Ranking nanobody variants against a Bosea HicB antitoxin

The target is a type II toxin-antitoxin system HicB family antitoxin from unclassified Bosea.

Target sequence: MPRVIALIHQSAGVFGISFPDFPGCLCSADSLDETLRRGTRALTRHVAAMVADGLAIPAPRPLAALRTAPDFAEDIAEAVRIVAVDLPVPEPRPFAPAGAARIGLGWH

Starting nanobody sequence, numbered sequentially like the target: QWQLVESGGGLVQAGGSLRLSCTASGFTLSDYDVGWYRQTAGNEREWVAFIFRDGFTFYADSVKGRFTISRDNAKNTVYLQMNSLKPEDTAVYYCAAGPDDIPPGPSRMDYWGQGTPVTVSS

Modelled complex:
Amino acid sequence: MPRVIALIHQSAGVFGISFPDFPGCLCSADSLDETLRRGTRALTRHVAAMVADGLAIPAPRPLAALRTAPDFAEDIAEAVRIVAVDLPVPEPRPFAPAGAARIGLGWH
Amino acid sequence: QWQLVESGGGLVQAGGSLRLSCTASGFTLSDYDVGWYRQTAGNEREWVAFIFRDGFTFYADSVKGRFTISRDNAKNTVYLQMNSLKPEDTAVYYCAAGPDDIPPGPSRMDYWGQGTPVTVSS
């Protein structure tokens, strides 16, 4: 099962989680456990929204590959936790009637 | 009525700076997480920077080290300071505010501004 690397940072008593291969999938919370829990739900919703919009899901890079990418070296060095989470499996959806399915599926 | 209004966009030469403002009326912006997004013609909106209510900030890789998001709660305003601008930064910039546990994205934001265009010339 493919694994997605998450980075958890701490600043001024709060925690933030980001996913290098899913830019813009972000959460913040008051504890590491809550941040991870919220971040995992956010990743599931983010992937579901990408699938619903017909977007390709990026192949997650392993930590070794991210460490060699110059864009992430500082983020990785400053992370208080690095976690691998399972890539959420998008549920196959039969096509639905236009309009109603887009409205009902696009925000959850 | 609840509104977000962006300002500060314009034309600037490459290497220049702009500061965008996002001011809320009708609601208290400090109760929300706030993000900046940008969009070029024919493309999806791209997340740029995000500031959470608790003060945590995130930046897209393409703007790290050049852009700074900040919040002034007394003015009910969030700023995006854009330095070392490149032609690739040319876009319409939108601010958006959402409730809590926000993934960046239009479906989770309660309020969107109308956008402020930024053009960076060579």
């Amino acid at each position: 099962m493919p694994r997605v690397i998450a980075l958890i940072h701490q600043s001024a008593g709060v925690f933030g989680i980001s996913f290098p291969d899913f830019p813009g999938c972000l959460c913040s919370a008051d504890s590491l456990d809550e941040t991870l829990r919220r971040g995992t739900r956010a990743l599931t919703r983010h992937v579901a929204a990408m699938v619903a919009d017909g977007l390709a899901i990026p192949a997650p890079r392993p930590l070794a590959a991210l460490r060699t990418a110059p864009d992430f070296a500082e983020d990785i060095a400053e992370a208080v936790r690095i976690v691998a989470v399972d890539l959420p499996v998008p549920e196959p959806r039969p096509f639905a009637p236009a309009g109603a399915a887009r409205i009902g599926l696009g925000w959850h | 009525q609840w509104q977000l209004v962006e300002s500060g966009g314009g034309l600037v030469q490459a290497g220049g700076s702009l500061r965008l403002s996002c001011t809320a009326s009708g609601f208290t912006l400090s109760d929300y997480d706030v993000g900046w997004y940008r969009q070029t013609a024919g493309n999806e909106r791209e997340w740029v920077a995000f500031i959470f209510r608790d003060g945590f900030t995130f930046y897209a890789d393409s703007v790290k080290g050049r852009f700074t998001i900040s919040r002034d709660n007394a003015k009910n305003t969030v700023y995006l300071q854009m330095n070392s601008l490149k032609p690739e930064d040319t876009a319409v910039y939108y601010c958006a505010a959402g409730p809590d546990d926000i993934p960046p994205g239009p479906s989770r934001m309660d309020y969107w501004g109308q956008g402020t265009p930024v053009t960076v010339s060579s």

All structures and outcomes here are computational predictions of the binding interface, not measurements.

1. The starting nanobody is the first baseline, and its CDR3 residue Gly105 has no steady target contact. Where does Gly105Tyr land relative to it? On par in the prediction, so the baseline stays. The tyrosine packs against target His46 and Ala49 and hydrogen-bonds to Asp53. Binder Phe56 also reaches target Ser28, while binder Asp101 leaves target Arg38, so gains and losses may cancel.

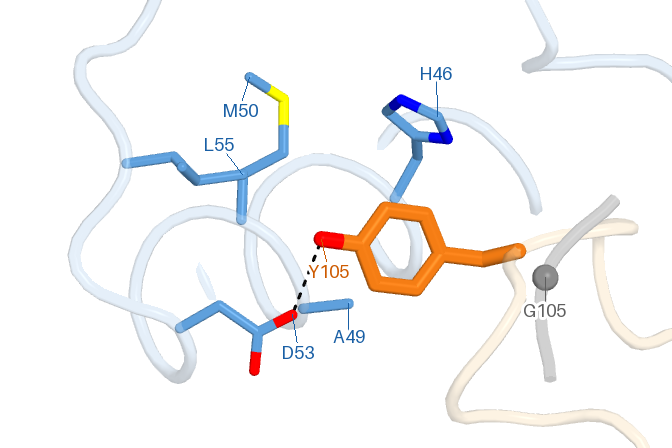
Gly105Tyr, with the old residue gray, the new one orange, and target residues including His46, Ala49 and Asp53 blue. Dashes in these pictures mark polar contacts in a single prediction; only those that persist from model to model count as bonds in the text.

2. Binder Asp101, in CDR3, rests against target Arg38. Should Asp101Met be considered a gain-of-binding variant? No, predicted binding falls sharply. No reliable pose emerges, but a negative charge may suit this spot beside the target's arginine-rich helix better than a neutral, greasy chain does.

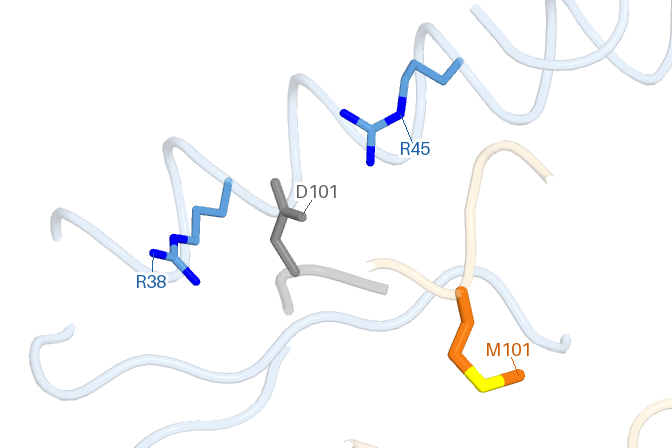
Asp101Met laid onto the baseline pose, beside target Arg38 and Arg45.

3. Binder Phe58, in CDR2, lies across target strand residues Gly16, Ile17, Ser18 and Leu26. Does Phe58Met leave affinity intact? No, predicted affinity drops steeply. The variant cannot be placed with confidence. Methionine is also hydrophobic, which suggests that the ring's flat, rigid shape matters on this surface.

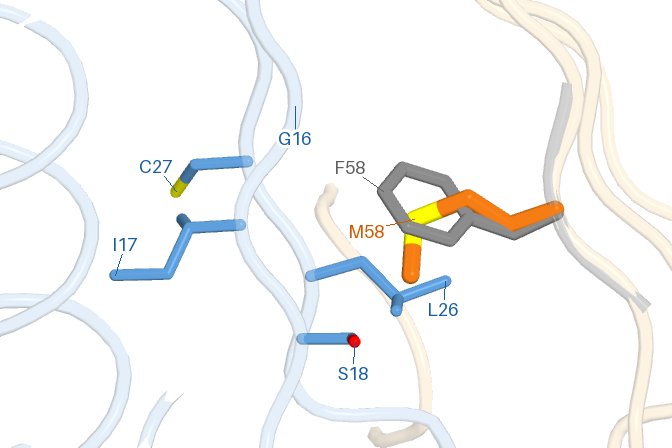
Phe58Met laid onto the baseline pose, near target Gly16, Ile17, Ser18 and Leu26.

4. Binder Phe56, also in CDR2, covers target His9, Gln10, Ser11, Val14, Phe15 and Gly16. Would Phe56Tyr give a stronger or weaker binder? Weaker, by prediction. The pose is uncertain, but since the mutation adds only a hydroxyl, the ring's tip may have little room for a polar group against these strands.

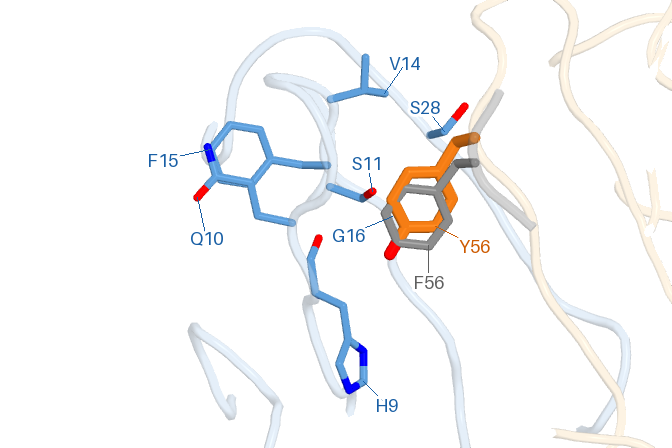
Phe56Tyr among target residues including His9, Gln10, Ser11 and Val14.

5. Binder Asp54, in CDR2, touches target Val14 and hydrogen-bonds to Ser28, close to the like charge of target Asp30. Would Asp54Thr make binding worse or better? Better in the model, and it becomes the baseline. Threonine keeps the hydrogen bond and packs against target Val14, Ser28 and Ala29. The pose shifts, parting binder Asp61 from target Asp71 and binder Asp101 from target Arg38. Less charge repulsion and closer packing probably explain the gain.

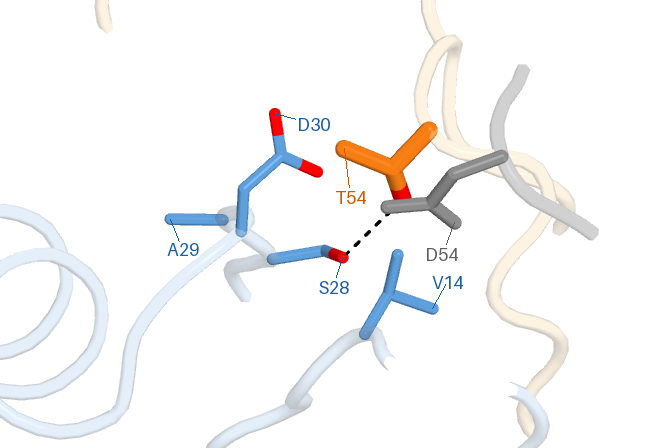
Asp54Thr beside target Val14, Ser28, Ala29 and Asp30.

6. Binder Phe58 covers the target strands, while in CDR3 Pro103 grazes target Leu26 and Ala42, and Arg108 now leans on target Ala49. Does combining Phe58Asn, Pro103Val and Arg108Gly gain or lose affinity? It loses a great deal of predicted affinity, and no dependable pose results. Removing the ring is a plausible cause, given variant 3, but the mutations cannot be separated.

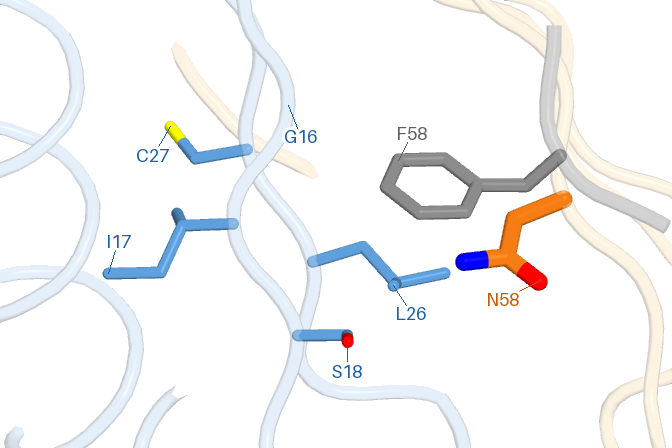
Phe58Asn near target Gly16, Ile17, Ser18 and Leu26.

7. Binder Phe56 still spans target His9 to Ser11 and Val14 to Gly16. Where does Phe56Asp land relative to the baseline? Far below it in the computed ranking. Its placement is unresolved, but a short, charged side chain probably cannot replace the ring's broad packing and would be costly to bury.

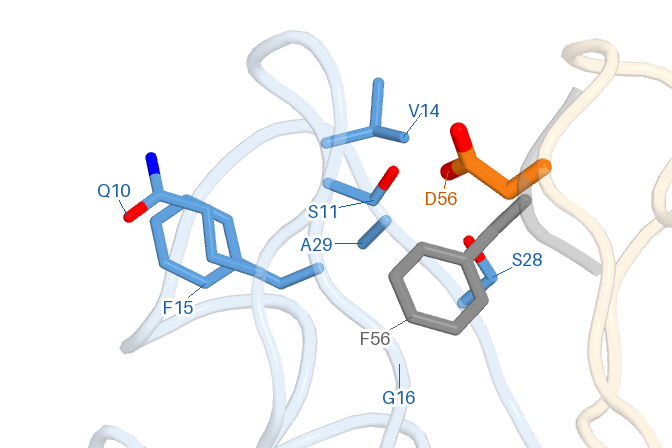
Phe56Asp laid onto the baseline pose, near target Gln10, Ser11, Val14 and Gly16.

8. Binder Pro103 brushes target Leu26 and Ala42, binder Pro104 brushes target Gly24, and binder Gly105 has no steady partner. Is Pro103Ser with Pro104Ala and Gly105Tyr a gain-of-binding variant? Yes, it gains predicted binding, and all three enter the baseline. Ser103 hydrogen-bonds to target His46, and Ala104 meets target Gly24 with a backbone-to-backbone hydrogen bond. Tyr105 packs against target His46 and Ala49 and hydrogen-bonds to Asp53. The pose shifts, bringing binder Asp61 back near target Asp71. The tyrosine alone is neutral in variant 1, so replacing the prolines, which are rigid and lack a backbone NH, may let the loop settle, though no single mutation can take the credit.

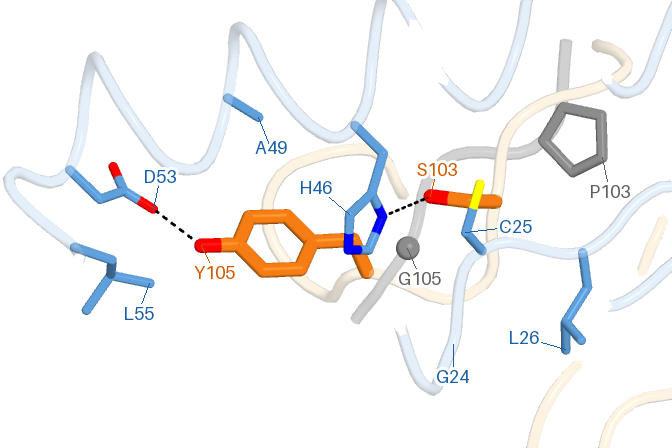
Pro103Ser and Gly105Tyr near target Gly24, His46, Ala49 and Asp53.

9. In this baseline, binder Phe56 keeps its patch on the target strands carrying His9 and Val14. Does Phe56Pro leave affinity intact? No, modelled affinity falls heavily, with no trustworthy pose. Proline removes the aromatic surface and may also distort the CDR2 backbone.

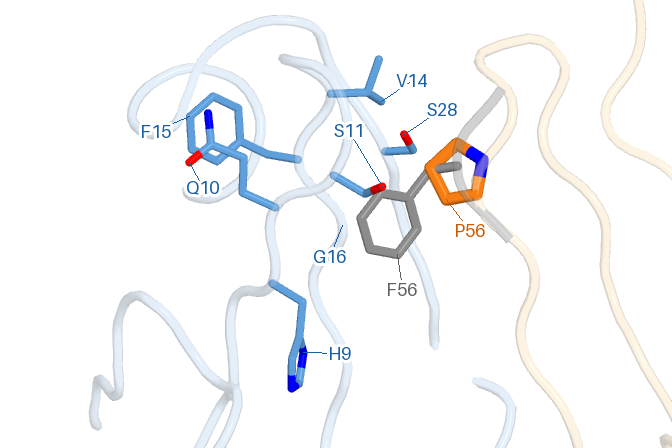
Phe56Pro near target His9, Gln10, Ser11 and Val14.

10. Binder Thr54 contacts target Val14, Ser28 and Ala29 and hydrogen-bonds to Ser28. Is Thr54Val a stronger or weaker binder? It is predicted to be weaker. Valine retains only the contact with target Val14. The two side chains are nearly the same size, so threonine's hydroxyl appears to be what holds this position against target Ser28.

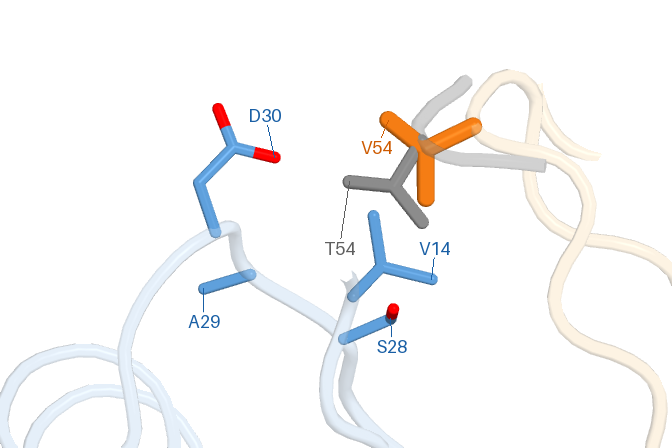
Thr54Val beside target Val14, Ser28, Ala29 and Asp30.

11. Binder Asp101 now forms salt bridges with target Arg38 and Arg45, binder Tyr105 engages target His46, Ala49 and Asp53, and binder Tyr111 has no steady contact. Would the CDR3 mutations Asp101Tyr, Tyr105Asp and Tyr111Val make binding worse or better? Much worse, as computed. In a shifted pose, Tyr101 only skims target Leu26 and Cys27, while Asp105 and Val111 hold nothing steadily. Binder Phe50 reaches target Leu26, but binder Ser103 loses its bond to target His46. Together the mutations probably loosen CDR3 from the helix.

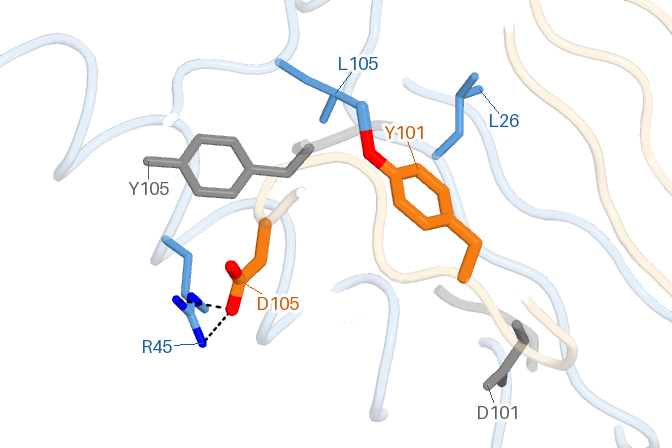
Asp101Tyr and Tyr105Asp, with the old binder laid onto the new pose and target Leu26, Arg45 and Leu105 drawn.

12. Binder Phe56 and Phe58 cover the target strands, and binder Tyr105 lies against the helix at His46, Ala49 and Asp53. Does a variant with Phe56Tyr, Phe58Leu and Tyr105Gly gain or lose affinity? It is predicted to lose a lot. No convincing pose shows why, but disturbing both CDR2 and CDR3 may leave neither able to compensate for the other.

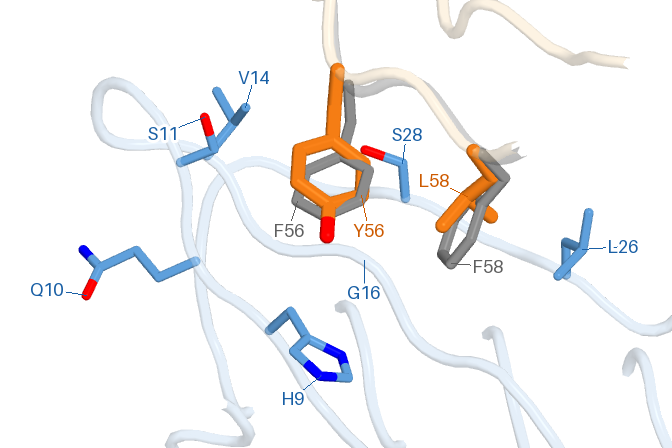
Phe56Tyr and Phe58Leu laid onto the baseline pose, near target His9, Val14, Gly16 and Leu26.

13. Binder Gly26, in CDR1, has no steady contact. Phe52, in CDR2, packs against target Leu26, Cys27 and Ser28, and Ile102, in CDR3, grazes target Leu26. Where does Gly26Trp with Phe52Asn and Ile102Val land? Far below the baseline in predicted binding. Asn52 hydrogen-bonds to target Ser28, while binder Thr54 loses that bond and its packing with target Ser28 and Ala29. Trp26 finds no partner, and Val102 only brushes target Leu26 and Arg45. Lost CDR2 packing is the likeliest cause, even though binder Phe50 and Phe56 pick up target Leu26 and Ser28, respectively.

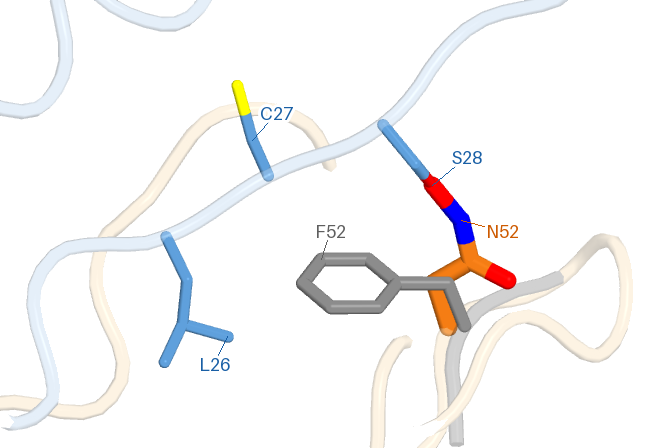
Phe52Asn beside target Leu26, Cys27 and Ser28.

14. Binder Thr28, in CDR1, makes no lasting contact, whereas binder Phe52 and Thr54 together cover target Val14 and Leu26 through Ala29. Do Thr28Ile, Phe52Asn and Thr54His make a gain-of-binding variant? No, the expected loss is large, and the binder has no reliable placement. Losing the ring while putting a bulkier residue at 54 may spoil the fit along the strand.

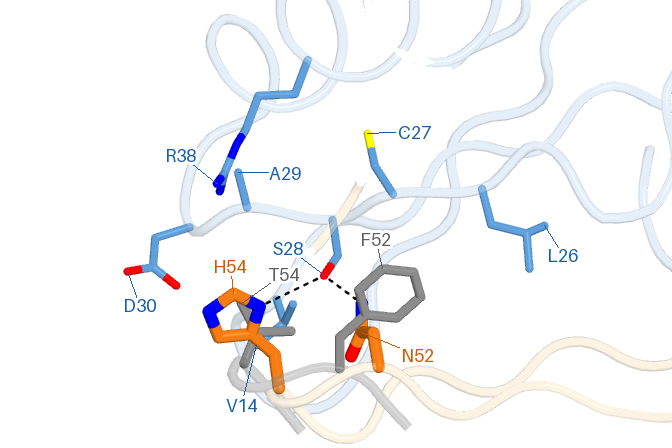
Thr54His and Phe52Asn near target Val14, Leu26, Ser28 and Ala29.

15. Binder Phe27, in CDR1, has no steady hold on the target. Does Phe27Trp leave affinity intact? Yes, predicted affinity is about the same, and the baseline stays. Tryptophan makes no steady contact either, which probably explains the tolerance. Binder Phe50 gains contact with target Leu26 without evident benefit.

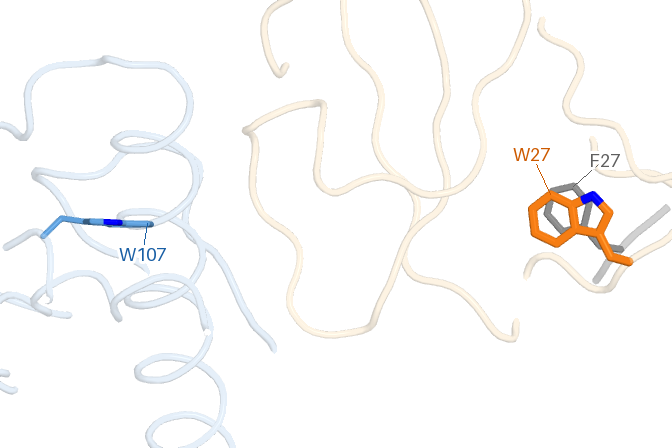
Phe27Trp, with target Trp107 drawn.

16. Binder Arg108 now presses against target Arg45, putting positive charges together. Would Arg108Leu be a stronger or weaker binder? Stronger in the prediction, and it becomes the baseline. Leucine packs against target Arg45 and Ala49. It probably removes the repulsion while suiting the alanine and the hydrocarbon stem of the target's arginine.

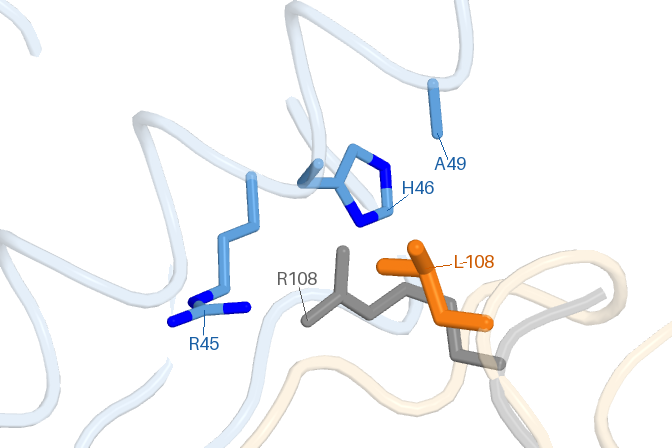
Arg108Leu beside target Arg45, His46 and Ala49.

17. Binder Asp101 rests on target Arg38, binder Ser107 lightly touches target Ala49 and Asp53, and binder Leu108 meets target Arg45 and Ala49. Would Asp101Asn, Ser107Arg and Leu108Thr make binding worse or better? Far worse in the model. Arg107 forms a salt bridge with target Asp53, but Asn101 and Thr108 make only glancing contacts. Binder Ser103 and Tyr105 lose packing with target His46 and Asp53, respectively, while binder Phe50 gains target Leu26. The new contacts apparently cannot repay the losses along the helix.

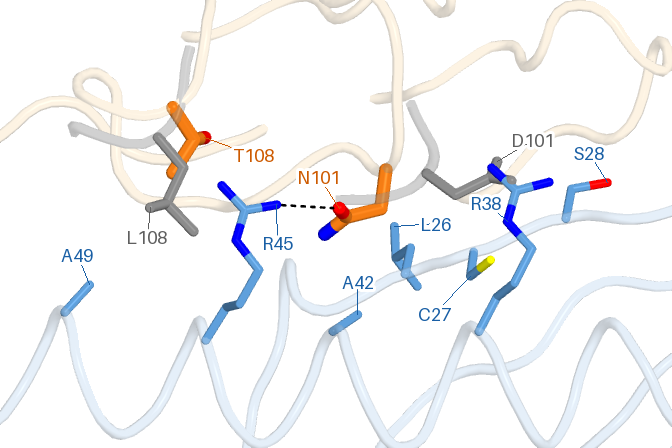
Asp101Asn and Leu108Thr near target Leu26, Arg38, Ala42, Arg45 and Ala49.

18. Binder Phe58 still sits over target Gly16, Ile17, Ser18 and Leu26. Does Phe58Lys gain or lose affinity? It loses predicted affinity by a wide margin. Lysine forms a salt bridge with target Asp75 but keeps only Leu26 of the old patch, and binder Phe56 slips off target Gln10. A charge pair seems a poor exchange for the ring's broad coverage.

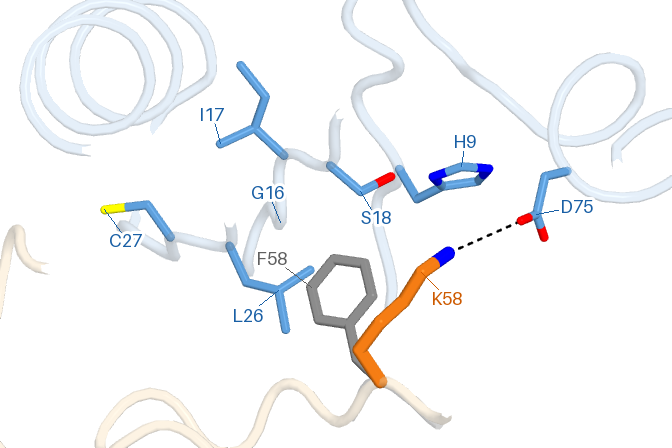
Phe58Lys near target Gly16, Ser18, Leu26 and Asp75.

19. In the binder's CDR3, Pro99 has no steady contact, Ile102 now packs against target Arg45, and Ser107 skims target Ala49 and Asp53. Where does Pro99Asp with Ile102Ser and Ser107Gly land? Above the baseline in predicted binding, so all three are kept. Ser102 only grazes target Arg45, Asp99 and Gly107 have no steady partners, and binder Ser103 loses packing with target His46. These contacts do not explain the gain. Altered loop flexibility or extra negative charge may contribute.

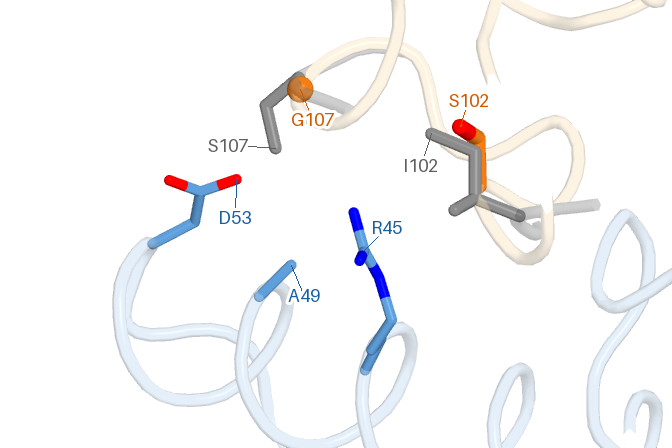
Ile102Ser and Ser107Gly near target Arg45, Ala49 and Asp53.

Variant 19 is the best overall, ranking far above the start with a confidently predicted interface. It carries Asp54Thr, Pro99Asp, Ile102Ser, Pro103Ser, Pro104Ala, Gly105Tyr, Ser107Gly and Arg108Leu.

Final sequence: QWQLVESGGGLVQAGGSLRLSCTASGFTLSDYDVGWYRQTAGNEREWVAFIFRTGFTFYADSVKGRFTISRDNAKNTVYLQMNSLKPEDTAVYYCAAGDDDSSAYPGLMDYWGQGTPVTVSS

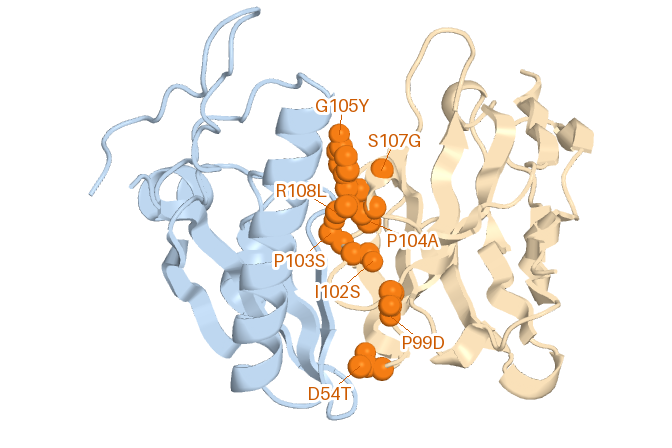
The whole final complex, with the target pale blue, the binder pale orange and side chains that differ from the start as orange spheres.

Against the target's strands, the predictions favor phenylalanine at binder positions 56 and 58, where every replacement tried ranks lower. They also favor it at 52, though that position changes only alongside others. Position 54 does best with threonine, which is small, uncharged and able to hydrogen-bond to target Ser28. In the binder framework, Trp47 packs against target Gly24 and Leu26 and Lys64 pairs with target Asp75, but neither is tested by mutation.

Along the target's helix, the predictions favor an acidic CDR3 stretch: in the final model, binder Asp100 pairs with target Arg38, and binder Asp101 with target Arg38 and Arg41. Leucine at binder position 108 suits target Arg45 and Ala49. Binder Ser103, Ala104 and Tyr105 are favored as a group, hydrogen-bonding to target His46, Gly24 and Asp53, respectively, with the tyrosine also reaching target Met50 and Leu55. The predictions argue against placing like charges beside target Asp30 or Arg45, and against giving up broad packing for an isolated hydrogen bond or salt bridge.